Student: The target is a putative bacterial ThiS family domain protein. The site in question is a largely helical surface bordered by loops, and the binder is an antibody Fv.

The target sequence is: MTPSGGLAMNIVLSGVLQKYAQYQREHSLAAETVQEAIQLLVGRFPAMGNVLLDSAGHPRKVHRMFLNGHQISPEQVGQCVKQEDRLEILTAIAGG

The starting design is: VH: QVQLVQSGAEVKKPGSSVKVSCKASGGTFSQDLISWVRQAPGQGLEYLGWIVITLDSTKYNEKFKGRVTITADKSTSTAYMELSSLRSEDTAVYYCARSDPIDGLPYPFAYWGQGTMVTVSS VL: DVVMTQSPLSLPVTLGQPASISCRSSQSLSLRSGVIFFYWFQQRPGQSPRRLIYKVSSRDSGVPDRFSGSGSGTDFTLKISRVEAEDVGVYYCMQSLGGTYTFGQGTKLEIK

Predicted complex (target, then binder):
């Protein structure tokens, strides 16, 4: 039985970020905003916070985020999410 | 059963350094996060920092940045806290603590070491 | 930093009577999802601290049900329905938002 609230959304991590989440690619999180989902992920994997967030608690610009395929900026993490939404976080890999 | 065993009491002179160990045993965790806290005589608890042993990833209380160094030895599951430039105000019991994952979240300070008394005196 | 302020700092109680300890945070600890990074700890004389409550109101294993936690936002409360002699000690609240931990100053519970 799914817990009441039914607000599970998914964060999908790029390969370089998976190291900090026990090499798990997908993470189901009960969150209402992108920022809450990130905070729950960091709560689960505190070392992720060091690589994902700047000192102000915003995602570092080296990481690009796509909510259901649409890119969002670090300033848009207050955006609401719903059940089964998918947030993909990709770390830019230098071209050389 | 999860256990955290700390090194023994130390007496230090001002200006020196101390290194306290915390050996973790027992239990299964998704992350080996060890946190450090101190308590001066008659005073409250003060957070120093943490380390995730398997990743050698640390975070420090800004108040102590530059004086506290937290390290680990993965092969022995032991974390270390070193405090430099000791002053009499650093006299305290130093504790390590470990999280316990509940519902996929590693809620902090679930298990505590026995404490290590560090006395800084001339 | 999030500042955690406890009251009272000293709490003399009569055995068998209720006790209540308040903790206020300098900013809200509540997420819209209902997750709250807030905890209570007990330190008996001469012992290491022990976690009593996580997630505001969830008791750790082995913690008697006479201990209950409540609160949201910035205001949190630990209640002991009937104080026993073994409850003597200092109680600390703590928050873990953002992976940085801040304790309250402590409340010393004593038997009158």
């Amino acid at each position: 039985m799914t817990p009441s609230g039914g607000l599970a959304m998914n964060i999908v991590l790029s390969g370089v970020l998976q190291k900090y989440a026990q090499y798990q690619r997908e993470h189901s999180l009960a969150a209402e905003t992108v920022q809450e989902a990130i905070q729950l992920l960091v709560g689960r994997f505190p070392a992720m916070g060091n690589v994902l967030l700047d000192s102000a608690g915003h995602p570092r610009k080296v990481h690009r985020m796509f909510l259901n395929g649409h890119q969002i900026s670090p300033e848009q993490v207050g955006q609401c999410v719903k059940q089964e939404d998918r947030l993909e976080i990709l770390t830019a890999i230098a071209g050389g | 059963q999860v256990q955290l065993v700390q090194s023994g009491a130390e007496v230090k002179k001002p200006g020196s350094s101390v290194k306290v160990s915390c050996k973790a045993s027992g239990g299964t965790f998704s992350q080996d996060l060890i946190s450090w806290v101190r308590q001066a005589p008659g005073q409250g608890l003060e957070y120093l920092g943490w380390i995730v042993i398997t990743l050698d990833s640390t975070k420090y209380n800004e108040k102590f940045k530059g004086r506290v160094t937290i390290t680990a030895d993965k092969s022995t599951s032991t974390a270390y806290m070193e405090l430099s430039s000791l002053r009499s105000e650093d006299t305290a019991v130093y504790y390590c603590a470990r999280s316990d994952p509940i519902d996929g979240l590693p809620y902090p300070f679930a298990y505590w070491g026995q404490g290590t008394m560090v006395t800084v005196s001339s | 930093d999030v500042v955690m302020t406890q009251s009272p700092l000293s709490l003399p109680v009569t055995l068998g009577q209720p006790a209540s300890i308040s903790c206020r945070s300098s900013q809200s600890l509540s997420l819209r999802s209902g997750v709250i990074f807030f905890y209570w700890f007990q330190q008996r004389p001469g012992q290491s601290p022990r976690r009593l409550i996580y997630k505001v109101s969830s008791r750790d294993s082995g913690v008697p049900d006479r201990f209950s936690g409540s609160g949201s936002g910035t205001d949190f409360t630990l209640k002991i329905s009937r104080v026993e002699a073994e409850d003597v000690g200092v109680y600390y609240c703590m928050q873990s938002l953002g992976g940085t931990y801040t304790f309250g100053q402590g409340t010393k519970l004593e038997i009158k």

How should I read the comparisons?

Tutor: Every structure and binding effect here is predicted, not measured. Each variant is made from the baseline, the best design so far, and compared with it. Residues are numbered sequentially along each chain, not by an antibody scheme.

Student: What does heavy-chain Trp50Tyr do in CDR-H2?

Tutor: The starting design has no reliable pose, so the tryptophan's partners are unknown. The substitution is predicted to weaken binding. The pose stays uncertain with the smaller ring, so contacts cannot explain why.

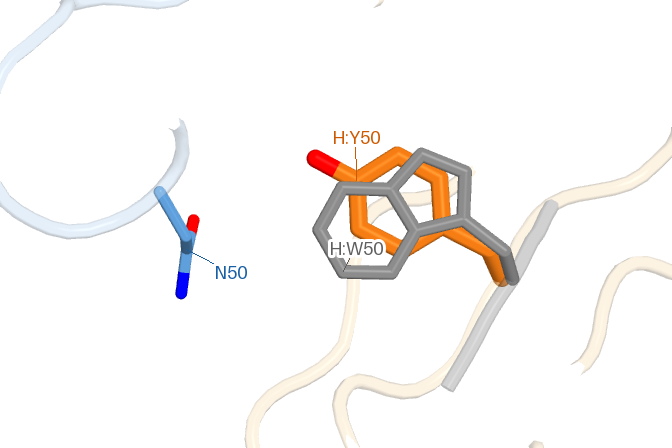
Heavy-chain Trp50Tyr near target Asn50, with the old binder laid onto the new pose, the old side chain gray, the new one orange and target residues blue. The close-ups each come from a single predicted structure, whose polar contacts are dashed; a bond that most other predictions lack is treated as absent in the text.

Student: And heavy-chain Leu33Arg, in CDR-H1?

Tutor: This leucine has no assignable contacts either, and predicted affinity falls. A hydrophobic side chain becomes long and charged, but without a trustworthy placement the cause stays open.

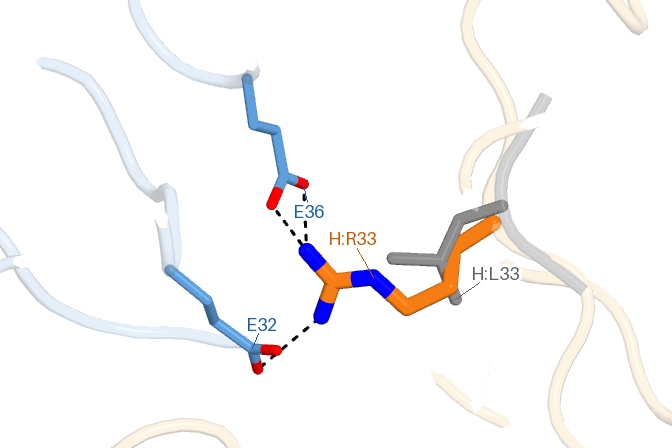
Heavy-chain Leu33Arg near target Glu32 and Glu36, with the old binder laid onto the new pose.

Student: What about heavy-chain Gln31Met together with light-chain Arg32His, Val35Asp and Leu97Tyr?

Tutor: These span CDR-H1, CDR-L1 and CDR-L3, where the original contacts are unknown. The combination is predicted to weaken binding. No dependable pose emerges, and no single substitution can be blamed.

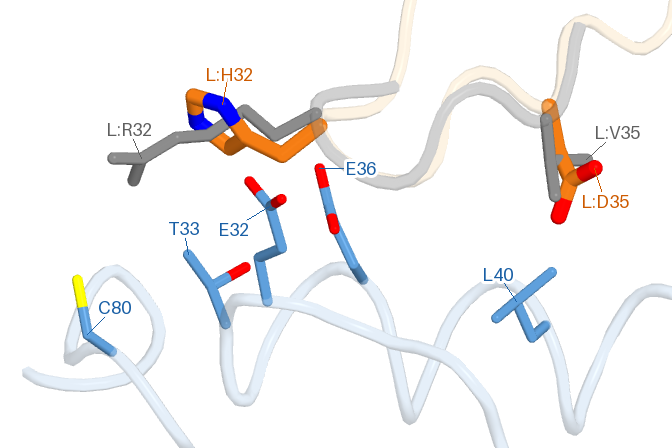
Light-chain Arg32His and Val35Asp, with target Glu32, Thr33, Glu36 and Leu40.

Student: Suppose heavy-chain Leu33Phe, Trp50Leu and Leu105Asp are combined with light-chain Arg32Asn.

Tutor: That alters all three heavy-chain CDRs and CDR-L1, again at residues without known partners. Predicted affinity falls, and the complex is too uncertain to supply a reason. The starting design remains the baseline.

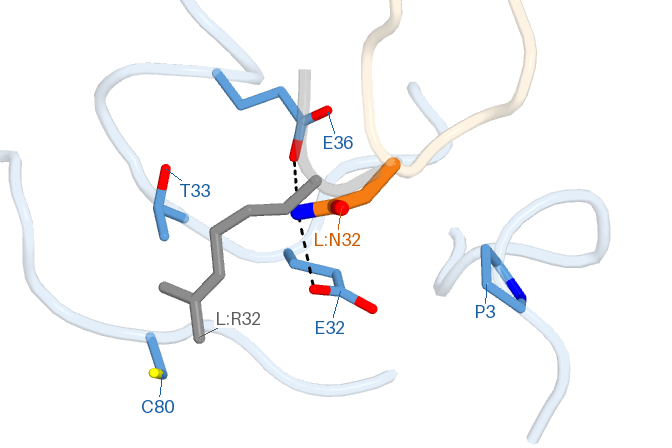
Light-chain Arg32Asn, with target Pro3, Glu32, Thr33 and Glu36.

Student: How does heavy-chain Pro106Val fare?

Tutor: The proline sits in CDR-H3, its contacts unresolved. Valine is predicted to strengthen binding, and this variant becomes the baseline. There is now a credible pose, in which heavy-chain Val106 rests against target Pro46 and forms a backbone-to-backbone hydrogen bond with target Gly43. Proline restricts the backbone and lacks an amide hydrogen, so replacing it plausibly lets the loop make that bond. Glycine, having no side chain, allows a close approach.

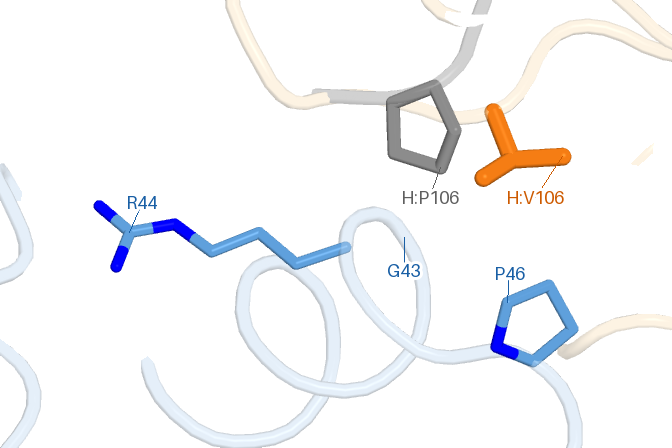
Heavy-chain Pro106Val beside target Gly43, Arg44 and Pro46.

Student: What happens with light-chain Gly98Leu?

Tutor: This CDR-L3 glycine hydrogen-bonds through its backbone to target Gln39. Predicted affinity rises sharply, and the substitution is carried forward. The leucine lies against target Gln39, while the hydrogen bond disappears, as does light-chain Leu97's contact with that glutamine. The added nonpolar surface probably outweighs those losses, and leucine may also make the loop less floppy.

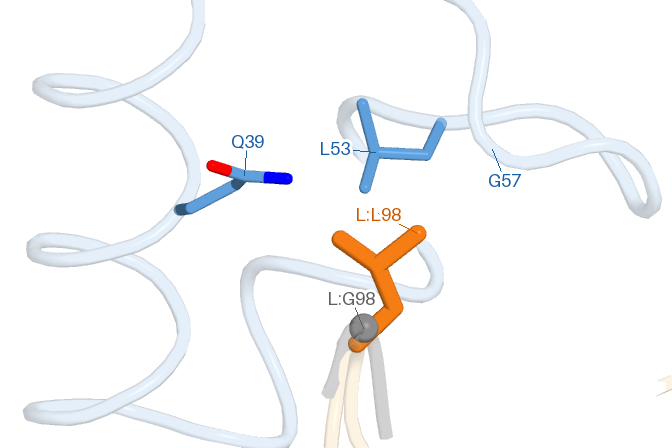
Light-chain Gly98Leu, with target Gln39, Leu53 and Gly57.

Student: And light-chain Ser33Tyr, in CDR-L1?

Tutor: The serine touches target Ala30, and its backbone hydrogen-bonds to target Glu36. Tyrosine is predicted to weaken binding greatly. It reaches target Ala30, Ala31 and Glu32, but the hydrogen bond is gone, and heavy-chain Val52 and Ser57 both lose touch with target Ala47. The bulky ring may shift the whole antibody, gaining local contact at a cost to the other chain.

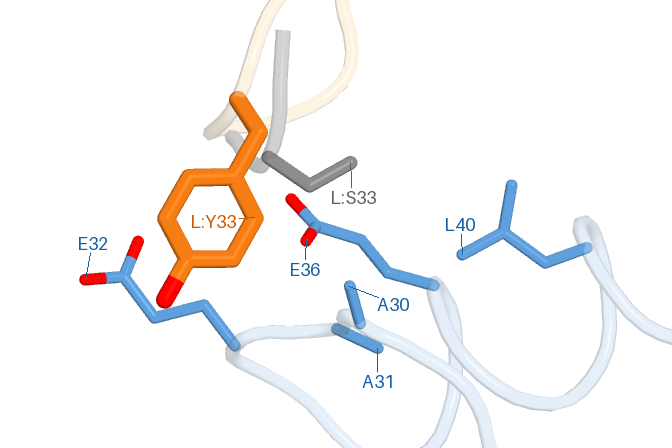
Light-chain Ser33Tyr, with target Ala30, Ala31, Glu32 and Glu36.

Student: What does light-chain Leu31Tyr do in the same loop?

Tutor: The leucine nestles against target Glu36, Gln39 and Leu40 on a helix. Predicted affinity falls steeply. The variant can no longer be placed reliably, so its contacts are unknown. One possibility is that a long, rigid ring cannot fit where leucine does.

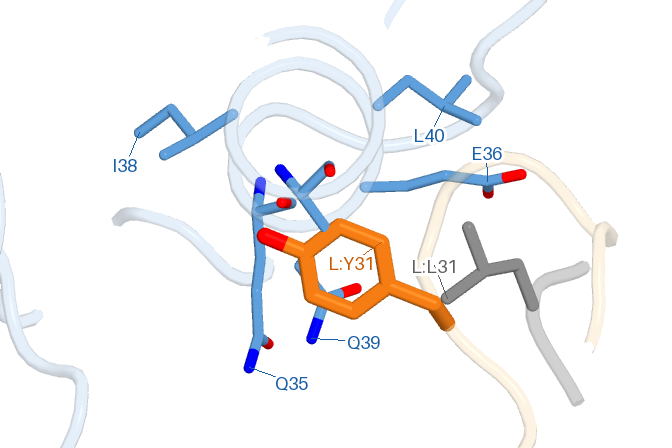
Light-chain Leu31Tyr near target Glu36, Gln39 and Leu40, with the variant laid onto the baseline's pose.

Student: How about heavy-chain Val106Phe?

Tutor: Valine has the backbone bond to target Gly43 and the contact with target Pro46. Phenylalanine is predicted to weaken binding. Both interactions survive, but heavy-chain Ser57 no longer lies against target Ala47, and light-chain Val35 parts from target Leu40. The larger side chain seems to disturb how neighbouring loops sit, so valine stays.

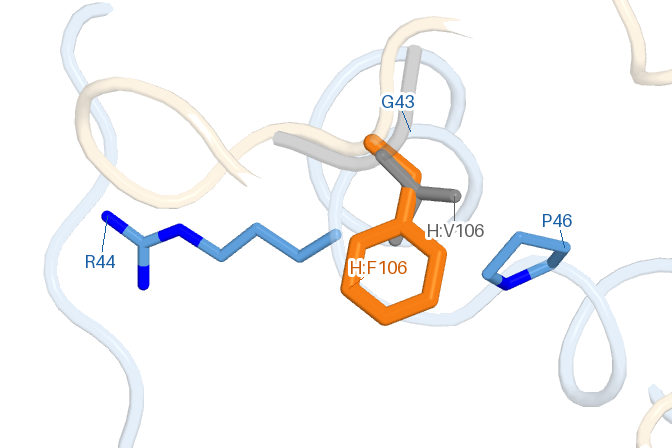
Heavy-chain Val106Phe beside target Gly43, Arg44 and Pro46.

Student: Take heavy-chain Leu33Phe with light-chain Arg32Lys, Ser33Asp and Leu98Tyr. What follows?

Tutor: In the baseline, heavy-chain Leu33 touches target Pro46. Light-chain Arg32 meets target Glu32 and Glu36, light-chain Ser33 meets target Ala30, and both bond through their backbones to target Glu36. Light-chain Leu98 lies on target Gln39. Predicted affinity falls a long way, and the pose becomes uncertain. Aspartate near two target glutamates could be repelled, and the rings could crowd the interface, but these effects cannot be separated.

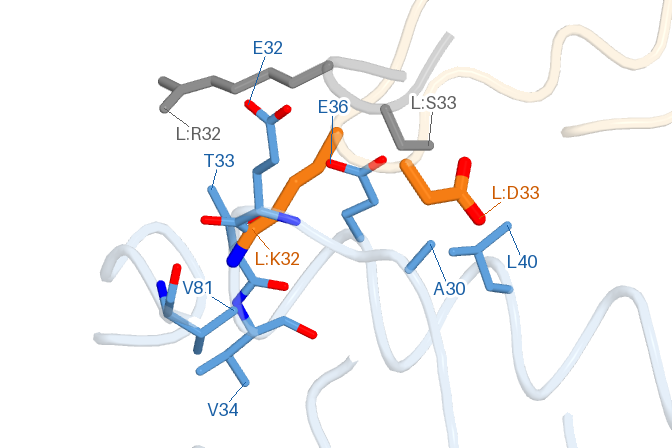
Light-chain Ser33Asp and Arg32Lys near target Ala30, Glu32 and Glu36, with the variant laid onto the baseline's pose.

Student: What of heavy-chain Gln31Asn, Leu105Ile and Val106Tyr, plus light-chain Leu31Tyr?

Tutor: Heavy-chain Gln31 touches target Gln22, heavy-chain Leu105 covers target Gly43 and Arg44, and heavy-chain Val106 engages target Gly43 and Pro46. Light-chain Leu31 sits against target Glu36, Gln39 and Leu40. The set is predicted to weaken binding severely, leaving no clear binding arrangement. Light-chain Leu31Tyr does that alone and is a likely contributor, though the others may add to it.

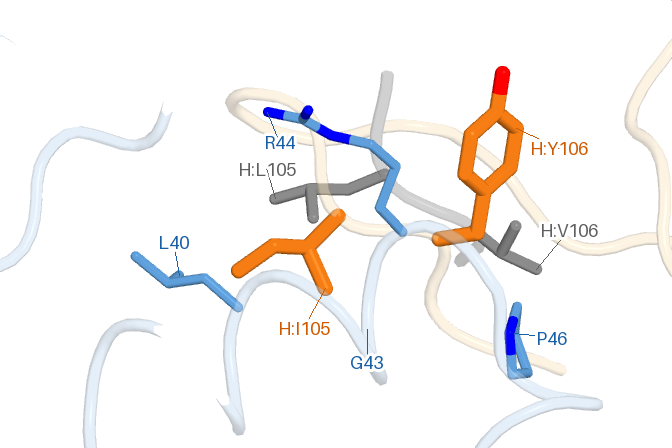
Heavy-chain Val106Tyr and Leu105Ile, with target Leu40, Gly43, Arg44 and Pro46.

Student: And heavy-chain Leu105Thr by itself?

Tutor: This CDR-H3 leucine lies across target Gly43 and Arg44. With threonine, predicted affinity falls sharply. The new residue keeps contact with the glycine but misses the arginine. Arginine's hydrocarbon stem offers a packing surface, and the shorter, more polar threonine probably cannot cover it.

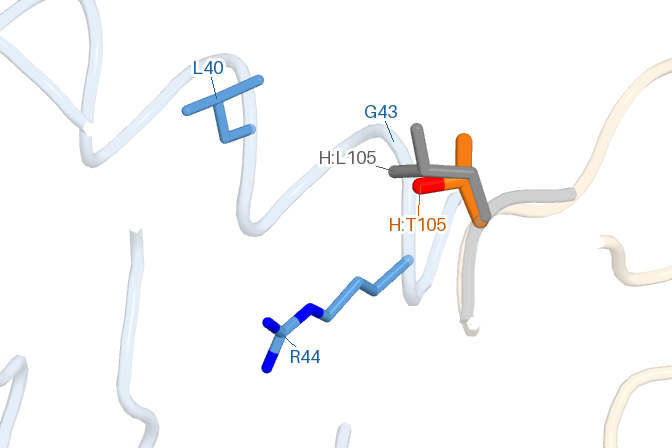
Heavy-chain Leu105Thr beside target Leu40, Gly43 and Arg44.

Student: What does heavy-chain Pro101Glu do?

Tutor: This proline, also in CDR-H3, has no consistent contact with the target. Predicted affinity rises, so the glutamate joins the baseline. It has no regular partner either. Elsewhere, heavy-chain Gln31 gains contact with target Phe45, while heavy-chain Val52 loses target Ala47. The contacts do not really explain the gain, though a change in loop shape is possible.

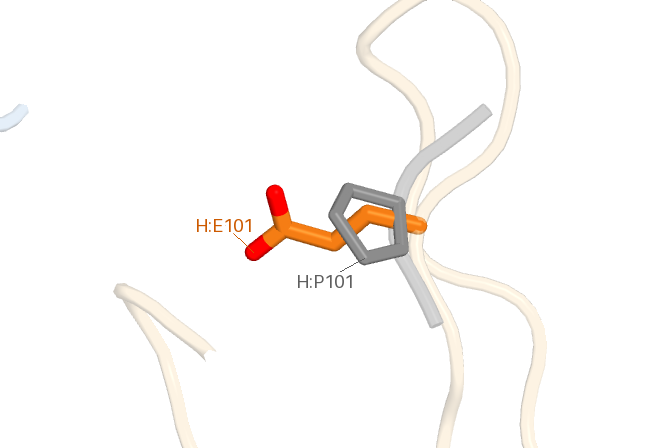
Heavy-chain Pro101Glu, with no target residue close enough to be drawn.

Student: How does heavy-chain Ser57Asp compare?

Tutor: The serine, in CDR-H2, touches target Ala47 and hydrogen-bonds to target Asn50. Aspartate is predicted to weaken binding. It retains both interactions, so the contacts offer no explanation. Perhaps partly burying a charge costs more than it returns.

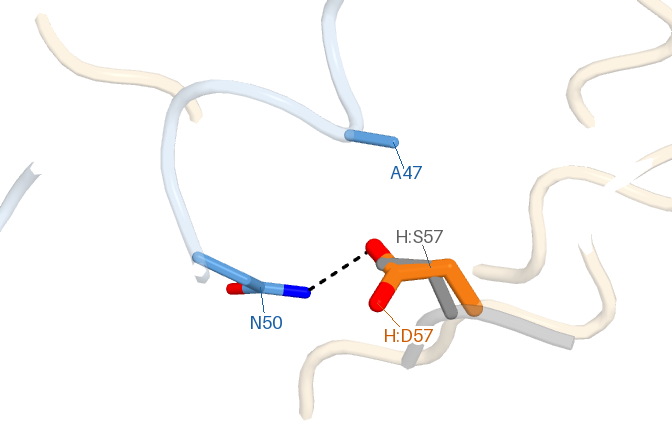
Heavy-chain Ser57Asp beside target Ala47 and Asn50.

Student: What about heavy-chain Leu105Tyr with light-chain Ser30Thr, Phe38Leu and Thr100Arg?

Tutor: Heavy-chain Leu105 contacts target Gly43 and Arg44. Light-chain Ser30 and Phe38 in CDR-L1 and Thr100 in CDR-L3 make no lasting target contact. Together the substitutions are predicted to strengthen binding, and all four are kept.

Heavy-chain Tyr105 preserves the leucine's contacts and extends to target Leu40. Light-chain Arg100 hydrogen-bonds to the backbone of target Ser55 and touches target Ala56, while light-chain Thr30 and Leu38 still lack regular partners. Light-chain Arg32 gains contact with target Leu7 and a salt bridge to target Glu32, and light-chain Leu97 regains target Gln39, although light-chain Ser33 loses its bond to target Glu36. The longer tyrosine and arginine may broaden the interface, but neither is tested alone.

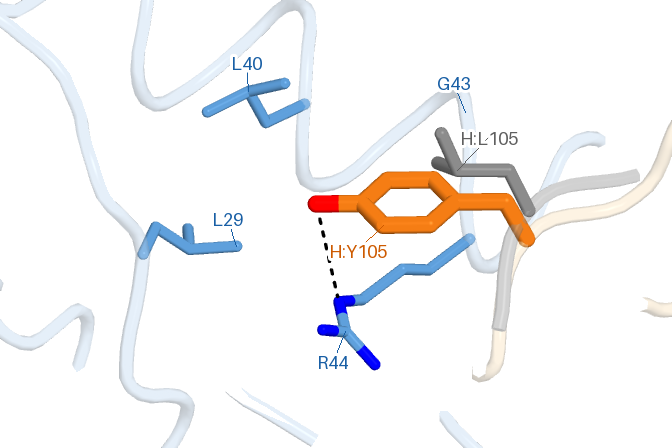
Heavy-chain Leu105Tyr, with target Leu29, Leu40, Gly43 and Arg44.

Student: Which design comes out best overall?

Tutor: That last variant, whose predicted affinity is far above the starting design's. It carries heavy-chain Pro101Glu, Leu105Tyr and Pro106Val, with light-chain Ser30Thr, Phe38Leu, Gly98Leu and Thr100Arg, and its interface is modelled with confidence.

Its sequence is: VH: QVQLVQSGAEVKKPGSSVKVSCKASGGTFSQDLISWVRQAPGQGLEYLGWIVITLDSTKYNEKFKGRVTITADKSTSTAYMELSSLRSEDTAVYYCARSDEIDGYVYPFAYWGQGTMVTVSS VL: DVVMTQSPLSLPVTLGQPASISCRSSQSLTLRSGVIFLYWFQQRPGQSPRRLIYKVSSRDSGVPDRFSGSGSGTDFTLKISRVEAEDVGVYYCMQSLLGRYTFGQGTKLEIK

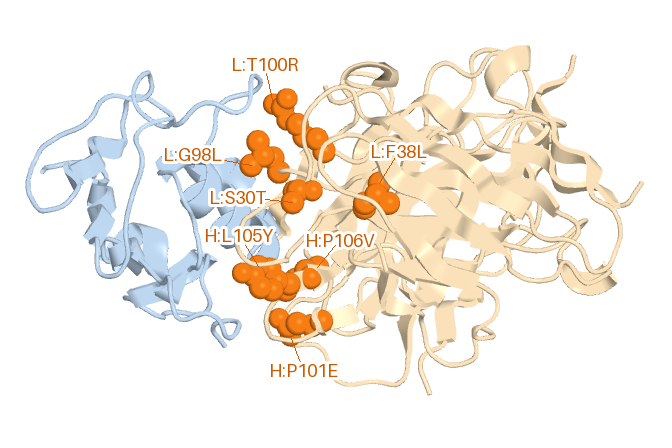
The whole final complex, with the target pale blue, the binder pale orange and side chains that differ from the start as orange spheres.

Student: So what does this target want from a binder?

Tutor: The predictions favor well-fitted, largely nonpolar side chains along the target stretch from Glu36 to Ala47. At heavy-chain 106 they favor compact valine, its backbone bonded to target Gly43. Heavy-chain 105 appears to need enough reach to cover target Arg44, as leucine and tyrosine have. Leucine suits light-chain 31, against target Glu36 and Leu40, and light-chain 98, which in the final model meets target Gln39, Val42 and Leu53. Heavy-chain Leu33 and Trp50 both lie against target Pro46 and are best retained.

Around that core, the favored design has polar contacts: neutral heavy-chain Ser57 with target Asn50, light-chain Arg32 with target Glu32, and light-chain Arg100 with the backbone of target Ser55, the last supported only as part of a combination. Glutamate is preferred to proline at heavy-chain 101, apparently for indirect reasons.

The predictions argue against tyrosine at light-chain 31 or 33, proline or phenylalanine at heavy-chain 106, threonine at heavy-chain 105 and aspartate at heavy-chain 57. Extra bulk seems to pay only where it adds contact while leaving the other loops seated.